# A minibinder against a SnoaL-like domain-containing protein

Target sequence: MSPFDGVSPEQFIADFMTSFTDEIVRGEEDPGPIVDRYYTPDMIQIADGVRIDRDKLIAHIRPVRKNLTHYRLEVHEALASGNRIAARFTLHGQMRKKAVATEVHFFGELAADGRMSRAHQLTRALPTGQGGQGGQPAPGKEEA

Starting binder: FEGLSDEEVEELFWEEDPHNFLGPPGNFNEVAAMSEEEFRLLERRIEVLEERGEEEDEDELKVLRLYREFWEKNH

The two are predicted to dock like this:
């Protein structure tokens, strides 16, 4: 069964990344179980040339949870073929007092159950302070 | 950075390099682009957390050590 049945590639990546980020940011749950719902135990992600396994991905969660107050995902395009998906998206976030944005070029491979088993990504930080730029909403305020 | 409190080091670190963490599991291109001054700040943050030795900081330390290793490999 294709993990993409009935869902556009754009909608799939939006749902996947938003749900994962929501659990990271708003949860108090231990990171391991969160990662296990989205990635296989033997997952490998190559991020800007760095090999990231499950333990390294788990370690990233608590620093993000502590410091990211607001976020928004903007999917630009995506394509899928078989169990593979490619997407370009921007994650906008408020990291403490700073509004930041990262554009991600992403290639993923999914297991039959819809969990990510392999991924490659390249990232590019976007200029901060974009409050007057058309087409992008400003991140939320720094205070909760 | 040697004159800053642990809290001041933390605040400065997050003011200078917040992009490093936004791009799961990190924006390693931004890590590689850090200046030597930013790298010394990263090292100072690691020292602060290592000296405190608190379990709650173990995940951040693992990430920061990856960032340190990657920066050093690219410089």
């Amino acid at each position: 069964m294709s993990p993409f049945d009935g869902v556009s590639p754009e909608q799939f990546i939006a749902d996947f990344m938003t749900s994962f980020t929501d659990e990271i940011v708003r949860g108090e749950e231990d990171p391991g179980p969160i990662v296990d719902r989205y990635y296989t135990p033997d997952m490998i992600q190559i991020a800007d040339g760095v090999r990231i396994d499950r333990d390294k991905l788990i370690a990233h969660i608590r620093p993000v949870r502590k410091n990211l107050t607001h976020y928004r995902l903007e999917v630009h395009e995506a394509l899928a073929s078989g169990n593979r998906i490619a997407a370009r998206f921007t994650l906008h976030g408020q990291m403490r007092k700073k509004a930041v944005a990262t554009e991600v070029h992403f290639f993923g491979e999914l297991a039959a159950d819809g969990r990510m088993s392999r991924a490659h990504q390249l990232t590019r930080a976007l200029p901060t302070g974009q409050g007057g730029q058309g087409g992008q909403p400003a991140p939320g305020k720094e205070e909760a | 950075f040697e004159g800053l409190s642990d809290e001041e080091v933390e605040e400065l670190f997050w003011e200078e390099d917040p992009h490093n963490f936004l791009g799961p599991p990190g924006n390693f291109n931004e890590v590689a682009a850090m200046s030597e001054e930013e790298f010394r700040l990263l090292e100072r943050r690691i020292e602060v957390l290592e000296e405190r030795g608190e379990e709650e900081d173990e995940d951040e330390l693992k990430v920061l050590r990856l960032y340190r290793e990657f920066w050093e490999k690219n410089h």

The starting design was a 75-residue minibinder. Its first helix lay against target M95, R96, K98 and V100, the following loop reached target Q45 and Q121, helix 2 met target D48, and helix 4 followed the target helix spanning K56 to P63.

All structures and outcomes here were computed, not measured. Each design was built on, and compared with, the best so far, called the template.

## L22Q + P25E + D59N

Binder L22 lay against target L91, V100 and A101, P25 against target A47, I52 and H60, and D59 paired with target R62. The design ranked far worse and could not be placed reliably. Putting polar groups into two largely nonpolar contacts while removing a charge pair offered several possible causes.

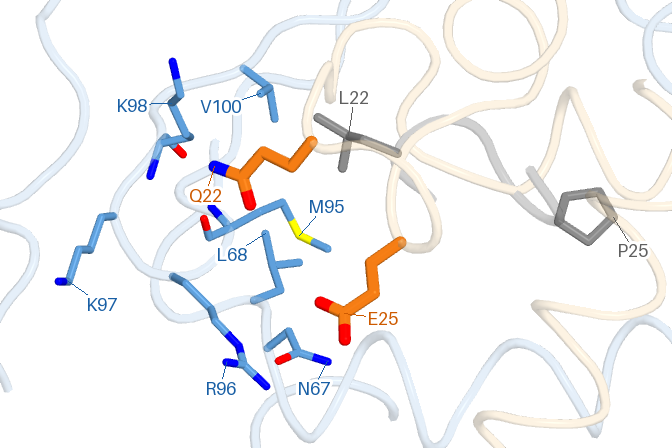
L22Q + P25E on the earlier pose near target M95, R96 and V100, with old side chains gray, new ones orange and target residues blue. These views use one predicted model apiece and draw its polar contacts as dashes; the description keeps to bonds found in a majority of the models.

## E15F + P18F + P24N

Binder E15 grazed target K98, P18 rested on target K98 and V100, and P24's backbone hydrogen-bonded to target Q45 and Q121. The predicted loss was large, and the binding mode uncertain. Replacing two prolines may have loosened the backbone.

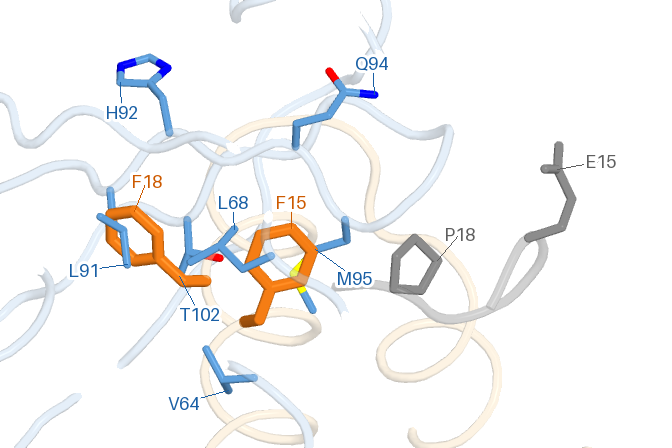
P18F + E15F on the earlier pose, with target V64, L91 and M95.

## K62H + L66E

In helix 4, K62 touched target A59 and L66 touched target K56. This was a much poorer predicted binder. Both contacts survived and E66 added a salt bridge to K56, but binder P18 lost target V100. The lysine's hydrocarbon stem may favor a nonpolar neighbor.

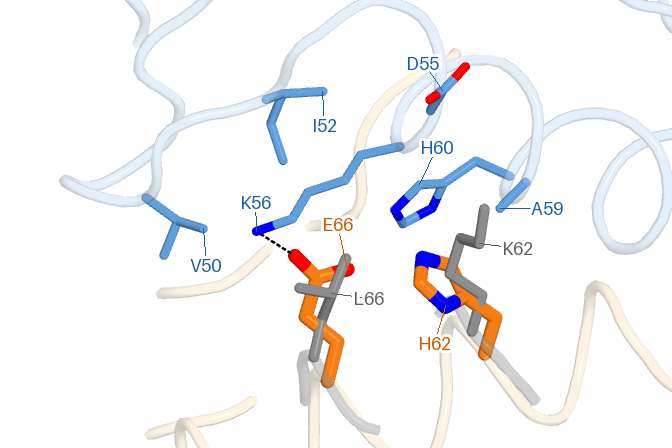
L66E + K62H with target K56, A59 and H60.

## E60Y + Y67T

Binder E60 leaned on target P63, while Y67 had no consistent partner. These swaps were expected to hurt badly. No dependable pose emerged to explain why.

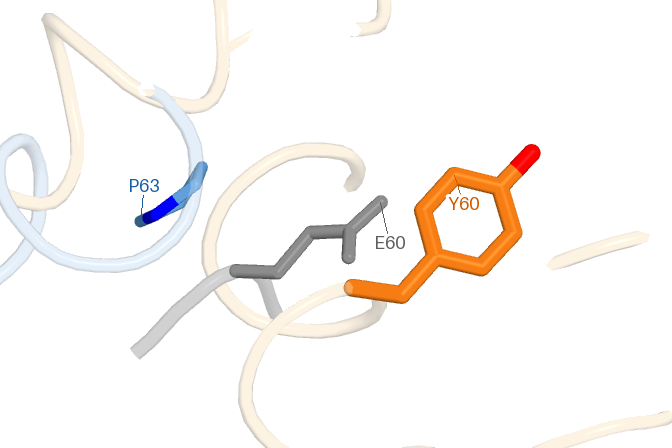
E60Y on the earlier pose, beside target P63.

## W14F + P24L

Binder W14 covered target N67, M95 and R96, and P24 made its backbone bonds to target Q45 and Q121. The pair ranked far below the template, with no convincing placement. A smaller ring may have covered that patch less well, though neither swap was tested alone.

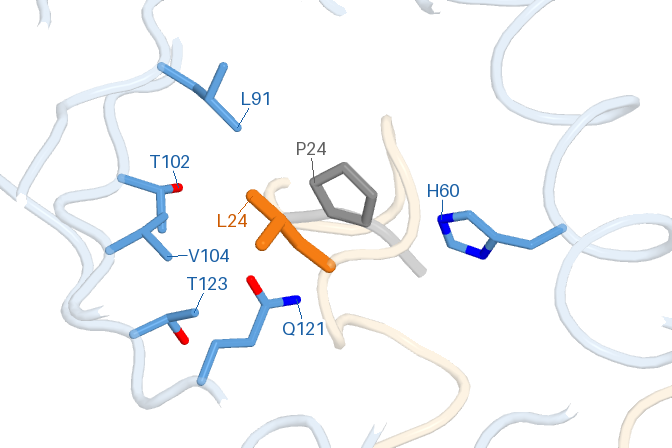
P24L with target H60, L91 and Q121.

## E10Y + E15A

Binder E10 was salt-bridged to target K66 and R96, and E15 brushed target K98. A large predicted loss followed, leaving the pose unresolved. Removing two acids facing a basic patch plausibly cost electrostatic attraction.

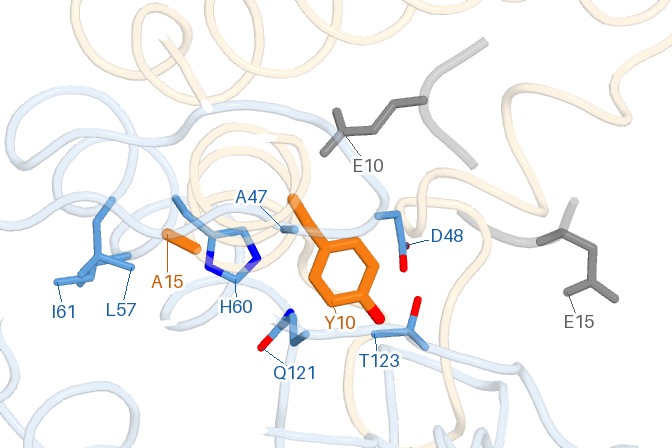
E10Y + E15A on the earlier pose, with target D48, H60 and Q121.

## H19E + F70Y

Binder H19 only skimmed target V100, and F70 sat against target V50. The design ranked much worse. E19 paired with target R96 and Y70 hydrogen-bonded to the backbone of target D48, but the binder shifted, separating E10 from R96 and W14 from target N67. The new bonds apparently came at the expense of existing ones.

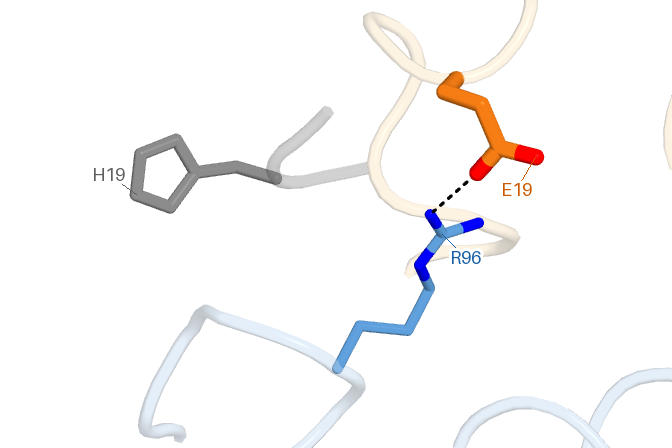
H19E and target R96, with the old binder laid onto the new pose.

## E15W + E60R

Binder E15 lay at the edge of target K98, and E60 against target P63. The result was a far poorer predicted binder with no trustworthy pose. Losing two negative charges may have suited this lysine- and arginine-rich face poorly.

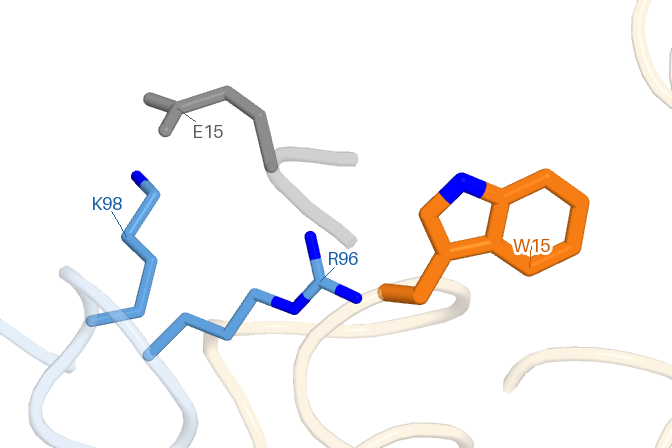
E15W on the earlier pose, near target R96 and K98.

## L22S + P25G

Binder L22 nestled against target L91, V100 and A101, and P25 against target A47, I52 and H60. The swaps were expected to hurt greatly. S22 held no lasting contact, G25 only grazed its neighbors, and binder P18 left target K98 and V100. The smaller residues probably left nonpolar surface unfilled.

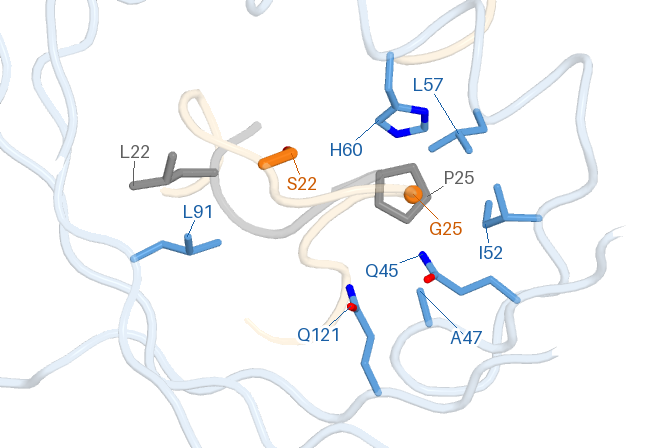
L22S + P25G with target A47, I52, H60 and L91.

## N27Y + E30G

Binder N27 hydrogen-bonded to target T123, and E30 touched target A125. The ranking was essentially unchanged, and the starting design remained the template. In a shifted pose, Y27 reached target F89 and L91, while binder L22 lost L91 and G30 made little contact. Gains and losses seemed to cancel.

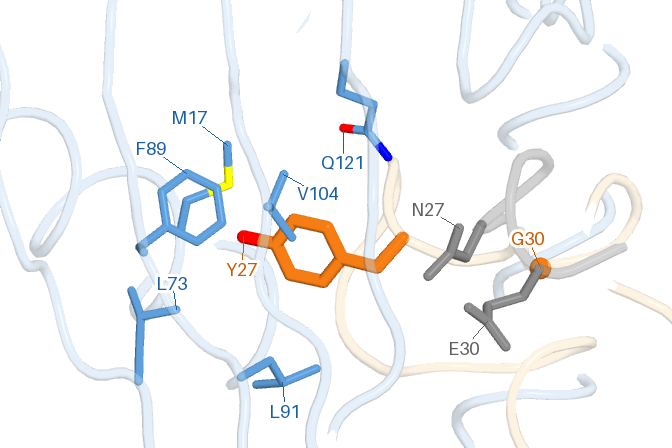
N27Y + E30G with target F89, L91 and V104, the old binder laid onto the new pose.

## F21L + N27Q

Binder F21 lay among target H60, P63 and M95, and N27 bonded to target T123. The predicted loss was large, with no reliable pose. Since position 27 had tolerated tyrosine, suspicion fell on the missing ring at 21, without proof.

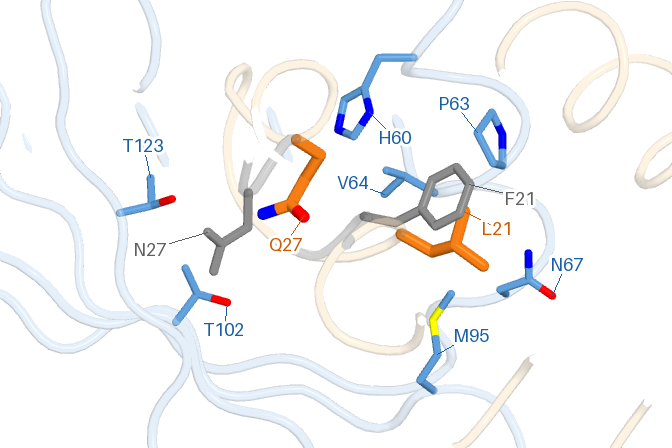
F21L + N27Q with target H60, P63, M95 and T123.

## G23S + P24L + L66M

Binder G23 had no stable contact, P24 bonded through its backbone to target Q45 and Q121, and L66 touched target K56. This was a better predicted binder and became the template. L24 met target H60 and V64, S23 lightly touched target T102, Q121 and T123, and M66 kept K56. Binder P25 gained a backbone bond to H60 as F21 lost one.

The loop probably filled its site more fully. P24L had also appeared in the large loss with W14F, so its companions evidently mattered.

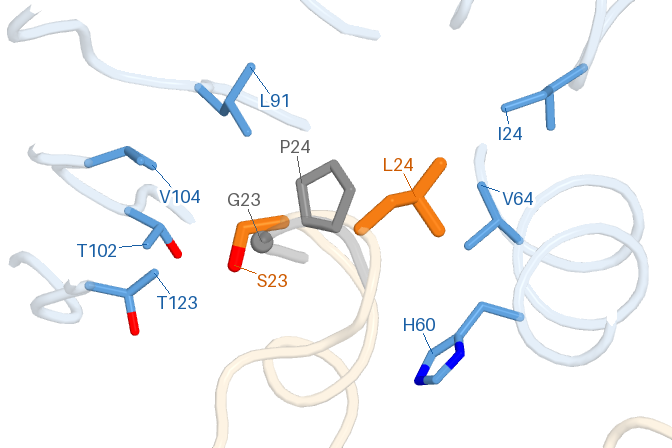
P24L + G23S with target H60, V64, T102 and T123.

## D17L + F70H

Binder D17 made no regular contact, and F70 rested on target V50. The design ranked better, and both swaps were carried forward. L17 stayed off the target and H70 kept V50, so neither directly explained the improvement. Elsewhere, binder S23 gained a hydrogen bond to target Q121 and L22 settled against target T102.

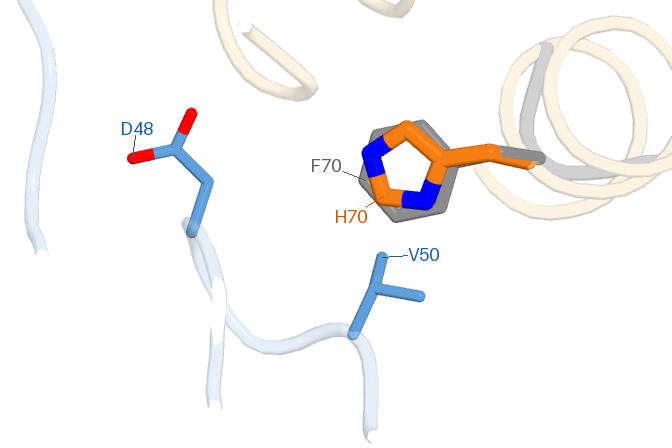
F70H beside target D48 and V50.

## E10D + L22Y

Binder E10 lay along target R96 and paired with its charge, while L22 contacted target L91, V100, A101 and T102. The outcome was a predicted loss. D10 kept only the salt bridge, Y22 turned toward target V64 and M95, and binder P18 lost target M95, K98 and V100. Tyrosine was probably too bulky for leucine's site.

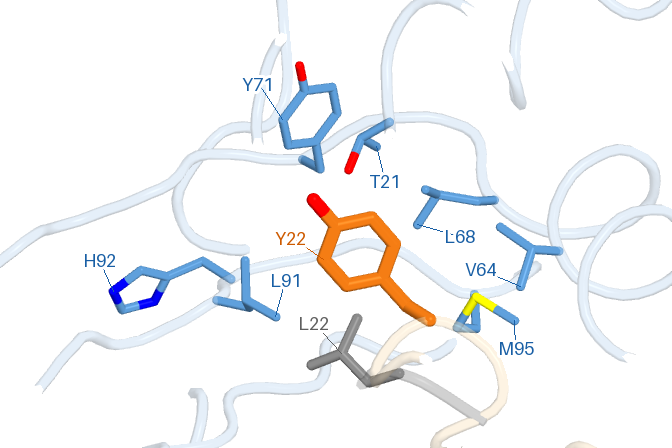
L22Y with target V64, L91 and M95.

## H19R + K62E

Binder H19 now rested on target V100, and K62 on target A59. The swaps were expected to help, and the template took both. R19 only brushed target V100 and A125, and E62 kept A59. Binder L24 traded target H60 for F20, and F21 gained contact with target M95. The benefit may have come from this reseating, as the swapped residues formed no new bonds.

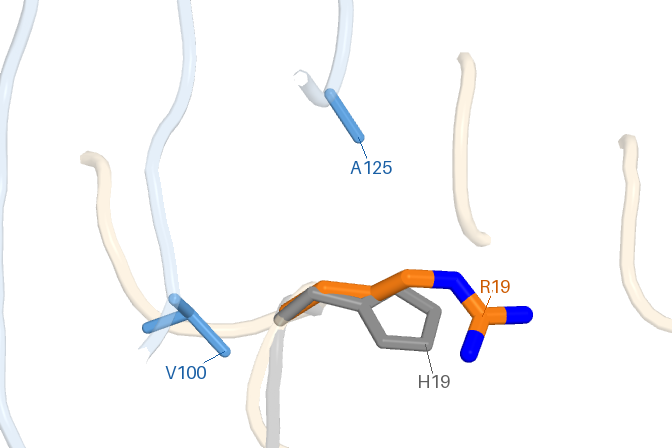
H19R near target V100 and A125.

## N20G + E62K + M66F

Binder N20 had no persistent partner, E62 touched target A59, and M66 touched target K56. This design ranked worse. K62 paired with target D55 and F66 added target V50 and I52, but binder E15 lost a salt bridge to target K98, L22 left target T102, and L24 left target F20. Glycine may have loosened helix 1, or the larger ring may have tilted the binder.

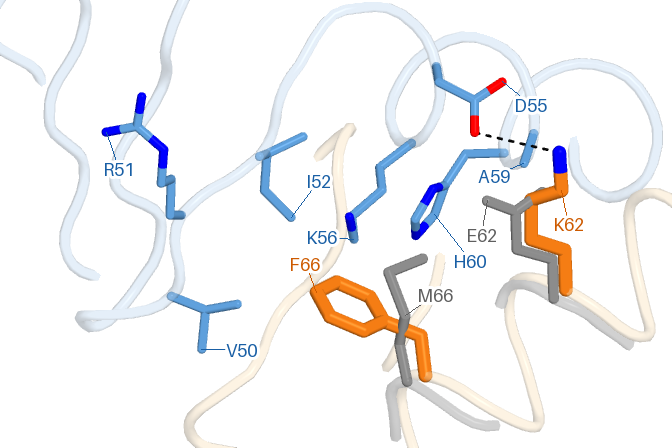
M66F + E62K with target V50, I52, D55 and K56.

## S23G + M66Q

Binder S23 hydrogen-bonded to target Q121, and M66 lay against target K56. The design was a much poorer predicted binder. Q66 still touched K56, but G23 merely grazed target V64, and binder E15 and P18 both lost target K98. The missing hydroxyl and a more polar residue at 66 were both plausible causes.

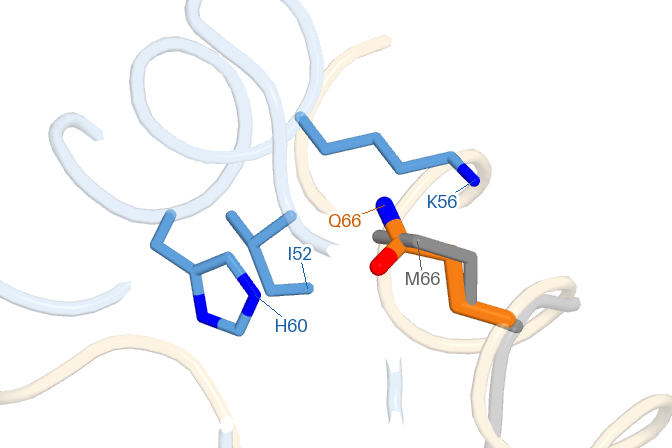
M66Q with target I52, K56 and H60.

## The final design and what the target favors

The best design came from H19R + K62E and also carried G23S, P24L, L66M, D17L and F70H. It ranked far better than the start, with a confidently predicted interface.

Final binder: FEGLSDEEVEELFWEELPRNFLSLPGNFNEVAAMSEEEFRLLERRIEVLEERGEEEDEDELEVLRMYREHWEKNH

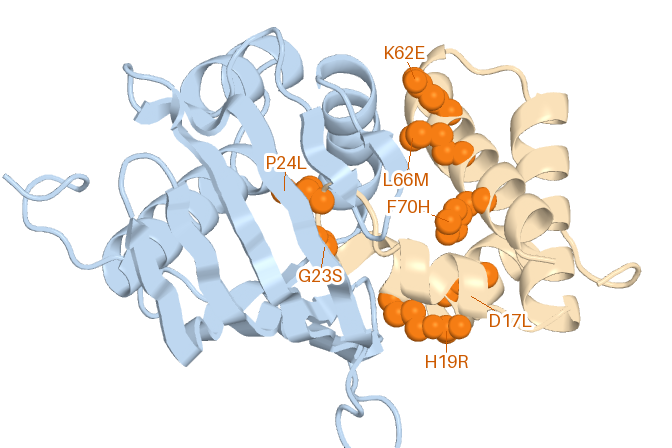
The final complex, with the target pale blue, the binder pale orange and side chains changed from the start as orange spheres.

The predictions favored a mostly nonpolar center: binder P18 on target M95, K98 and V100, F21 on target P63 and M95, L22 on target L91 and V100, L24 on target F20, I24 and V64, and P25 on target A47 and I52. A small hydrogen-bonding serine at 23 suited target Q121. Binder F28 and N29, never varied, held the region around target D48.

Around that center, they favored acids at binder 10, 15 and 59 facing target R96, K98 and R62, a broad ring at 14, and methionine or leucine at 66 beside target K56.

They argued against polar or aromatic replacements for binder L22, giving up P18 or P25, removing the acids at 10, 15 or 60, and placing polar or aromatic residues at 66. New salt bridges repeatedly accompanied predicted losses when helix 1 gave up contacts. Because swaps always came in groups, each single-position preference remains an inference.